Tuning an antibody against a Fido domain protein

The surface this antibody covers is part loop and part helix. The loops offer a small nonpolar patch among charged side chains, while the helices mix acidic and basic residues with a tyrosine and an isoleucine. The target is a Fido domain-containing protein from Actinomycetes, and the binder is an Fv, a pair of heavy and light variable domains. All structures and binding outcomes here are computed predictions, and none has been measured.

Target sequence: MIEYLTVEDLLALAEDLRVPKIRDLGLLDSAAHRPQVSLMGQDAYPTLHEKAAVLLESVVRNHPLIDGNKRLSWMATFVFYGLNGHDLDAPEDDAYDLVIAMSTGSRTYQDASVELARWAKPLG

Starting design: VH: QVQLQESGPGLVKPSQTLSLTCSFSGFSISTRYQNDGWIRQPSGKGLEWLAHIEVNGYKEYNPSLKSRLTISKDTSKNQVSLKITSVTAADTAVYFCAHRYDDITAYAYWGQGTLVTVSS VL: DIQMTQSTSSLSASVGDRVTITCRASQSIDGFLNWYQQKPGKAVKLLIYSTDELQSGVPSRFSGSGSGTDYTLTISSLQQEDFATYFCQQNYDIDRTFGQGTKLEIK

Computed backbone of the complex, before any changes:
Amino acid sequence: MIEYLTVEDLLALAEDLRVPKIRDLGLLDSAAHRPQVSLMGQDAYPTLHEKAAVLLESVVRNHPLIDGNKRLSWMATFVFYGLNGHDLDAPEDDAYDLVIAMSTGSRTYQDASVELARWAKPLG
Amino acid sequence: QVQLQESGPGLVKPSQTLSLTCSFSGFSISTRYQNDGWIRQPSGKGLEWLAHIEVNGYKEYNPSLKSRLTISKDTSKNQVSLKITSVTAADTAVYFCAHRYDDITAYAYWGQGTLVTVSS
Amino acid sequence: DIQMTQSTSSLSASVGDRVTITCRASQSIDGFLNWYQQKPGKAVKLLIYSTDELQSGVPSRFSGSGSGTDYTLTISSLQQEDFATYFCQQNYDIDRTFGQGTKLEIK
Repeated sequence: MIEYLTVEDLLALAEDLRVPKIRDLGLLDSAAHRPQVSLMGQDAYPTLHEKAAVLLESVVRNHPLIDGNKRLSWMATFVFYGLNGHDLDAPEDDAYDLVIAMSTGSRTYQDASVELARWAKPLG
Repeated sequence: QVQLQESGPGLVKPSQTLSLTCSFSGFSISTRYQNDGWIRQPSGKGLEWLAHIEVNGYKEYNPSLKSRLTISKDTSKNQVSLKITSVTAADTAVYFCAHRYDDITAYAYWGQGTLVTVSS
Repeated sequence: DIQMTQSTSSLSASVGDRVTITCRASQSIDGFLNWYQQKPGKAVKLLIYSTDELQSGVPSRFSGSGSGTDYTLTISSLQQEDFATYFCQQNYDIDRTFGQGTKLEIK
């Protein structure tokens, strides 16, 4: 069973990151819900890694915050893996490059899910 | 070291479009670290934030001026530009470009400024 | 819109004095307050970000404090090079407004 972040979880993470005023709470809520969306009666994002990737993509592209969307997108992804029994062991520069690529649209969530799968390590 | 230099027309006639360019030099700057803004200062007055462009191309404008402002970047030339349409005498100011890193909410590096006068 | 007010537009002081410059926001800005120094003929210099974080290369005689709506910049022992205009700026809301400045002059 996959554990999902709520909008309240994302708000708590934003506070921990000390981001400024929330620009649009509805966009943040939308990002929180995307990983569990059904399309035509089926889970739209069936794997853990695809769910993580669309969470990351939605936070960074929806721009729910005035500032700190990139930092929140990565932190949310890290915590999502932690809730689901994984450590996300990514080199810092590679993690940044992925977040930028997702924010500009130069990489798809499918591409991101492959990269995230390489970095995700089961916790003991 | 990051250095910023504004370039502008000096004099612009009312109703025309003011175009400004900020060039970066020194430390090698990639698009991943380039978060840039424009601030202006009328003679003897305070500072007014105008616009910001993020490393990912996301743009933000001063709400009071948004309809007249366009910020853009050219990563191949290591440049950021600002356009202000339909200028009036109220747009006469020293214009500064400024730079911040992704994780800081403050402009750490500023150019020396360039004076733009709007006059007939 | 968040208005930033620096109640003192000009302040006279002597070398060695302790100087405090104040800044008040029209609503809480949750510590998203920066301080800048401006001298004629020089680039504007960031001194303090996030209320009390000293920018690299800024002398330790500069410090910031405050919360909510009320913030201060303090220079513990004024030096000759500190005579300048000081601006606060909020980066809490989209408008990113500055105070009108406080000019620090030699007495």

Residues are numbered sequentially along each chain, without an antibody numbering scheme. Each round makes one or more mutations in the reference, the best design so far, and compares the variant with it.

Round 1. Heavy R100, in CDR-H3, forms a salt bridge with target D67. After heavy R100K, does the antibody bind more or less avidly? Result: apparently neither, as predicted binding looks unchanged. Lysine makes the same salt bridge, suggesting that either positive side chain serves here. The reference keeps arginine.

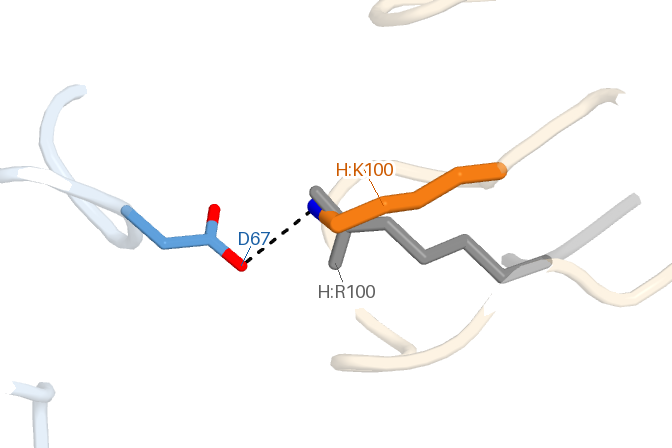
Heavy R100K beside target D67, with the old side chain in gray, the new one in orange and the target in blue. Dashes in these pictures mark polar contacts in a single prediction; the text counts only contacts that most of the models share.

Round 2. Heavy R32, in CDR-H1, pairs with the helical target residues D93 and D97 and rests against target Y96. Would ordering heavy R32G give me a better binder than I have now? Result: no, a roughly equivalent one is predicted, so the reference stands. Glycine gives up the salt bridges, but its backbone hydrogen-bonds to target Y96, and heavy Y33 settles against target K70. These gains may offset the loss.

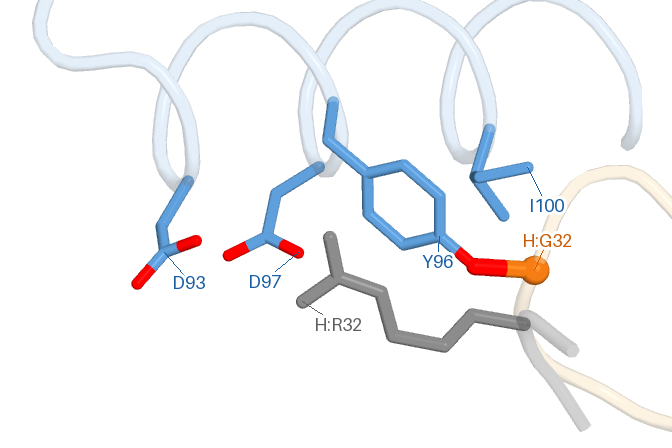
Heavy R32G with target D93, Y96, D97 and I100.

Round 3. Light Y92, in CDR-L3, lies against the target loop residues P20 and K21, with a backbone-to-backbone hydrogen bond to the latter. Is light Y92R an upgrade or a downgrade for binding? Result: a large predicted downgrade, and it is dropped. The variant cannot be placed reliably on the target, so its contacts are unknown. A flexible, positive side chain may be a poor substitute for a flat ring beside a proline and a lysine.

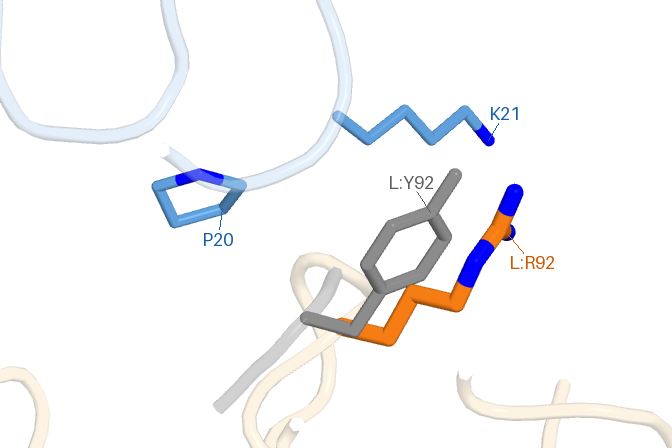
Light Y92R with target P20 and K21.

Round 4. Light Y92D/R96L replaces the same tyrosine along with a CDR-L3 arginine that only grazes target I66. Does this pair damage the interface? Result: yes, predicted binding suffers badly, and neither mutation is kept. No dependable model of the complex emerges. Aspartate might seem a natural partner for target K21, but it lacks the ring's packing surface. The effects of the two mutations cannot be separated.

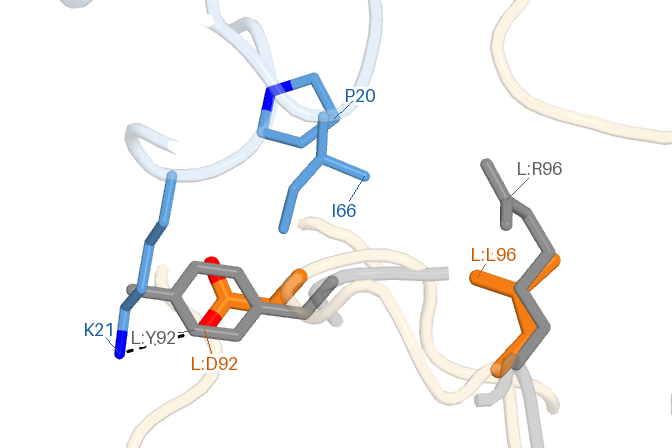
Light Y92D/R96L with target P20, K21 and I66.

Round 5. Light Y92V puts a small, nonpolar side chain where the ring meets target P20 and K21. Relative to the reference, is this a tighter or a looser binder? Result: far looser in the prediction, so tyrosine stays. The binding arrangement is again uncertain. Nonpolar character alone appears insufficient, and all three replacements are consistent with a need for a broad aromatic face.

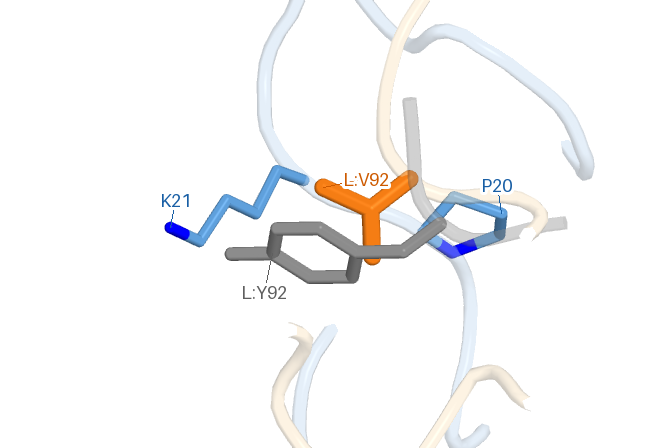
Light Y92V with target P20 and K21.

Round 6. Heavy D102, in CDR-H3, only just reaches target K70 and Y96. After heavy D102E, does the antibody bind more or less avidly? Result: much more avidly, the prediction says, and this becomes the reference. Glutamate presses against both residues, forming a salt bridge with the lysine and a hydrogen bond with the tyrosine. Its extra methylene probably brings the same charge within range. Nearby, heavy Y33 gains hydrogen bonds to target D93 and the backbone of target E92, and heavy V55 meets target I100, while heavy N56 loses its packing against target S103.

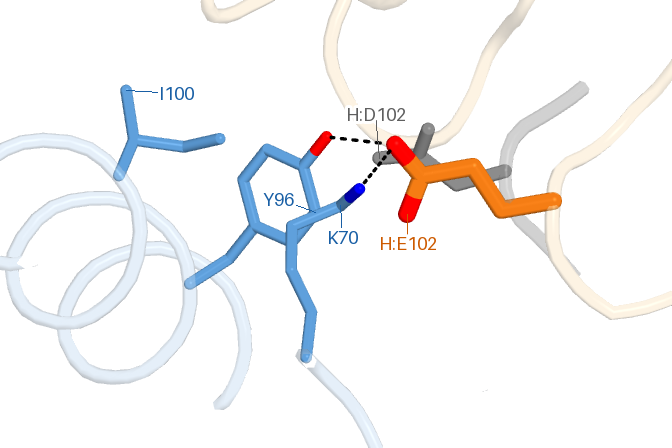
Heavy D102E with target K70, Y96 and I100.

Round 7. Heavy Y33, in CDR-H1, now hydrogen-bonds with target E92, D93 and Y96 and leans on that tyrosine. Light D93, in CDR-L3, lies against target K21 and forms a salt bridge with it. Would ordering heavy Y33M/light D93W give me a better binder? Result: no, a far worse one is predicted, and the reference holds. There is no trustworthy bound structure to inspect. Losing the tyrosine's hydroxyl and ring, the aspartate's charge, or both could be responsible.

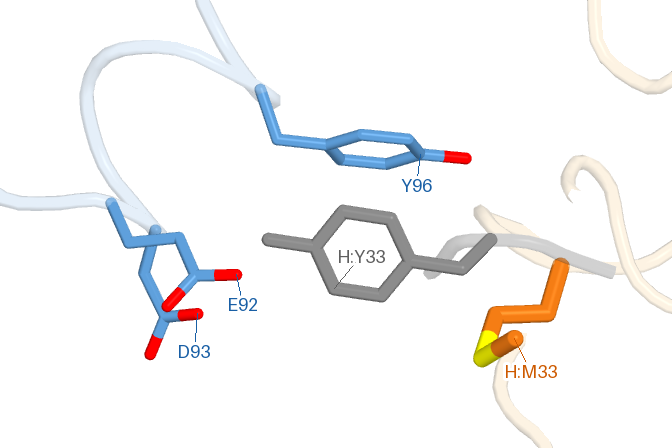
Heavy Y33M with target E92, D93 and Y96.

Round 8. Heavy R32 still bridges to target D93 and D97, while heavy T105, in CDR-H3, brushes target D67. Is heavy R32H/T105N an upgrade or a downgrade? Result: a predicted downgrade, which is set aside. Histidine offers only a backbone hydrogen bond to target Y96. Asparagine hydrogen-bonds to target D67, but heavy E102 now sits near that like charge and loses its bond to target Y96. Heavy Y33 also lets go of target E92 and D93. These losses may outweigh the new bonds, though neither mutation can be blamed alone.

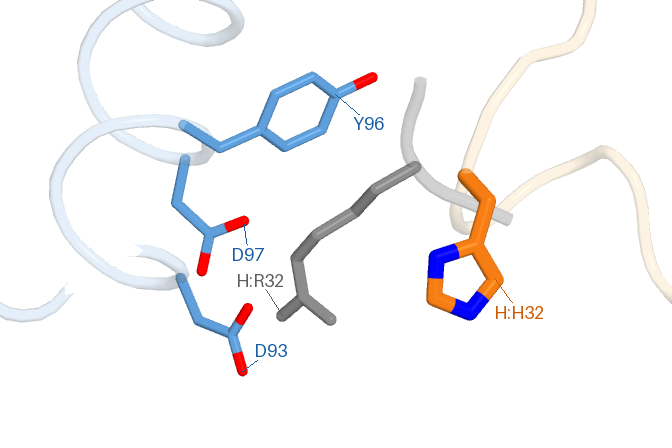
Heavy R32H with target D93, Y96 and D97.

Round 9. Heavy N56, in CDR-H2, touches target I100 and hydrogen-bonds to target S103. Does heavy N56D damage the interface? Result: no, it is predicted to benefit binding, and it joins the reference. Aspartate keeps those contacts, packs against target K70 and S103, and forms a salt bridge with the lysine, while heavy E102 loses its own. The likely advantage is a negative charge placed near target K70 with little change in shape.

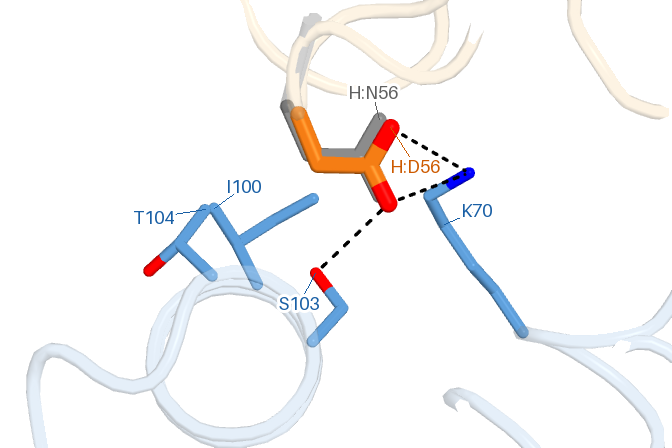
Heavy N56D with target K70, I100, S103 and T104.

Round 10. Heavy T31, in CDR-H1, has no consistent contact with the target, and light N91, in CDR-L3, skims target P20 and D67. Relative to the reference, is heavy T31D/light N91S tighter or looser? Result: tighter, as computed, and both mutations are carried forward. The aspartate still finds no steady partner, and the serine only grazes target P20. The contacts do not explain the gain or show which mutation supplies it.

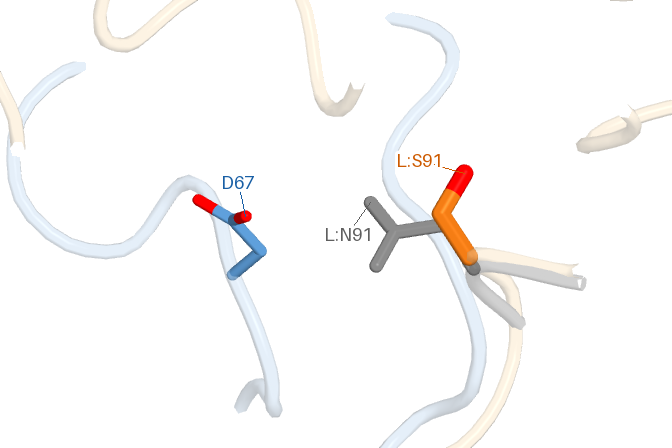
Light N91S with target D67.

Round 11. Heavy D56 sits among target K70, I100 and S103. After heavy D56S, does the antibody bind more or less avidly? Result: less avidly, by prediction, so aspartate stays. Serine retains only the packing against target I100. Heavy E102 recovers its salt bridge to target K70, apparently without making up the difference. With both asparagine and serine ranking below aspartate, the charge at this position probably matters.

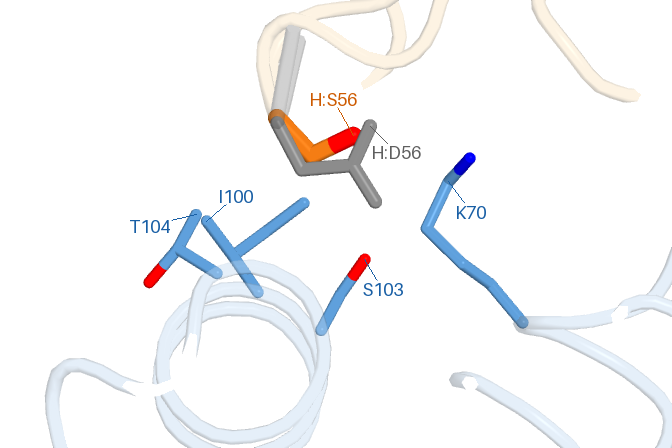
Heavy D56S with target K70, I100, S103 and T104.

Round 12. Heavy R32Y swaps the arginine that pairs with target D93 and D97 for an aromatic residue. Would ordering it give me a better binder? Result: no, a worse one is expected, and the reference is unchanged. A backbone hydrogen bond to target Y96 replaces the salt bridges. Heavy Y33 trades its hydrogen bonds to target D93 and Y96 for packing against target K70 and R71, and heavy V55 shifts from target I100 to K70. Since glycine is tolerated in the starting design, the cost may come from a bulky ring disturbing its neighbors, or from arginine mattering more in this later background.

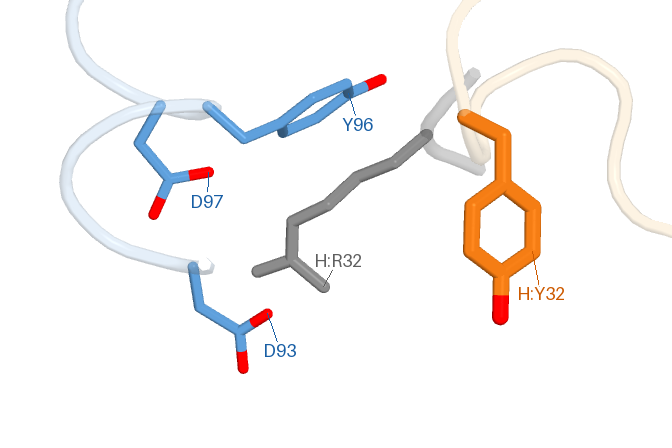
Heavy R32Y with target D93, Y96 and D97.

Round 13. Heavy V55, in CDR-H2, rests on target I100, and light D93 pairs with target K21. Is heavy V55M/light D93W an upgrade or a downgrade? Result: a downgrade in predicted binding, so neither is kept. Methionine spans target Y96 and I100, and tryptophan covers target K21 and I66, but the salt bridge is gone. The extra packing may not repay that loss. Both variants containing this tryptophan rank lower, although neither tests it alone.

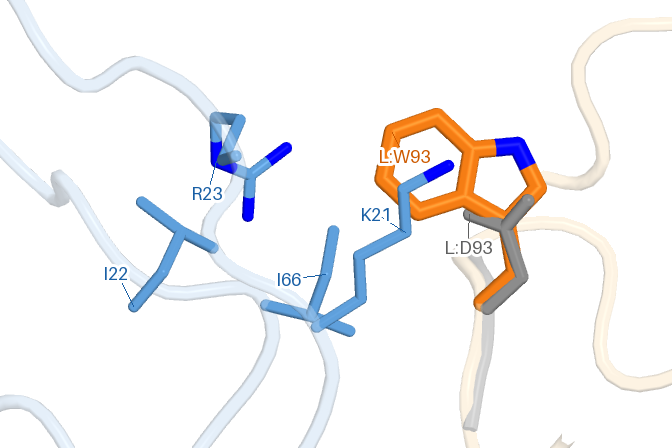
Light D93W with target K21, I22, R23 and I66.

Round 14. Heavy D103, in CDR-H3, lies against target R71. Does heavy D103E damage the interface? Result: no, predicted binding holds about level, and the reference keeps aspartate. Glutamate makes the same contact without adding a salt bridge, so the extra length seems to buy nothing here.

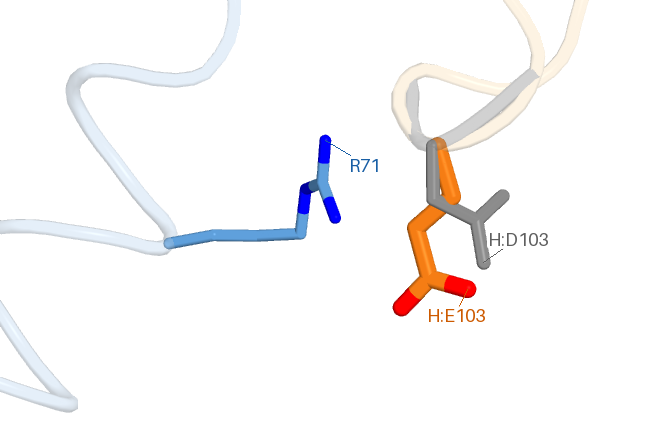
Heavy D103E with target R71.

The best design of the series is the reference from round 10, carrying heavy T31D/N56D/D102E and light N91S. It is predicted to bind far better than the starting design.

Final design: VH: QVQLQESGPGLVKPSQTLSLTCSFSGFSISDRYQNDGWIRQPSGKGLEWLAHIEVDGYKEYNPSLKSRLTISKDTSKNQVSLKITSVTAADTAVYFCAHRYEDITAYAYWGQGTLVTVSS VL: DIQMTQSTSSLSASVGDRVTITCRASQSIDGFLNWYQQKPGKAVKLLIYSTDELQSGVPSRFSGSGSGTDYTLTISSLQQEDFATYFCQQSYDIDRTFGQGTKLEIK

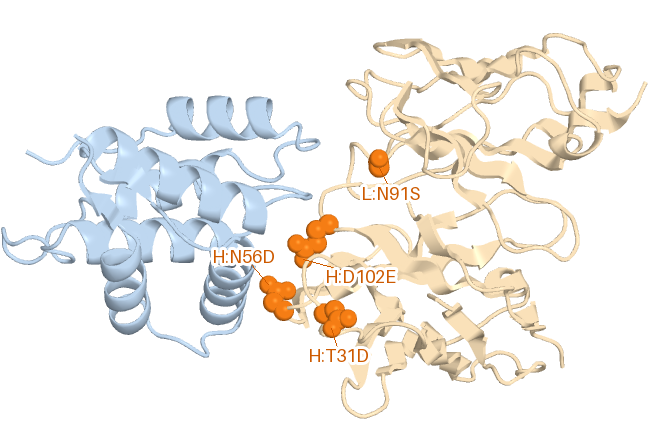
The whole final complex, with the target in pale blue, the binder in pale orange and the side chains that differ from the start as orange spheres.

So what does this target want from a binder? On its helices, the predictions favor acidic side chains of suitable length: aspartate at heavy 56 for target K70 and S103, and glutamate at heavy 102 to reach target Y96. Around them, heavy E54 also pairs with target K70, heavy V55 covers target I100, and heavy R32 and Y33 engage the stretch from target D93 to D97.

On the loops, the predictions favor tyrosine at light 92, against target P20 and K21, and more tentatively an acid at light 93. Target D67 accepts either arginine or lysine at heavy 100. Light F32 covers target R18 to P20, heavy Y58 meets target R23 and H63, and heavy E60 pairs with target R23, though no round tests these positions.

The predictions argue against removing the ring at light 92, neutralizing heavy 56 or putting a ring at heavy 32. Replacing heavy Y33 or light D93 also looks risky, while heavy T31D and light N91S look worth keeping together, but those judgments rest on paired mutations.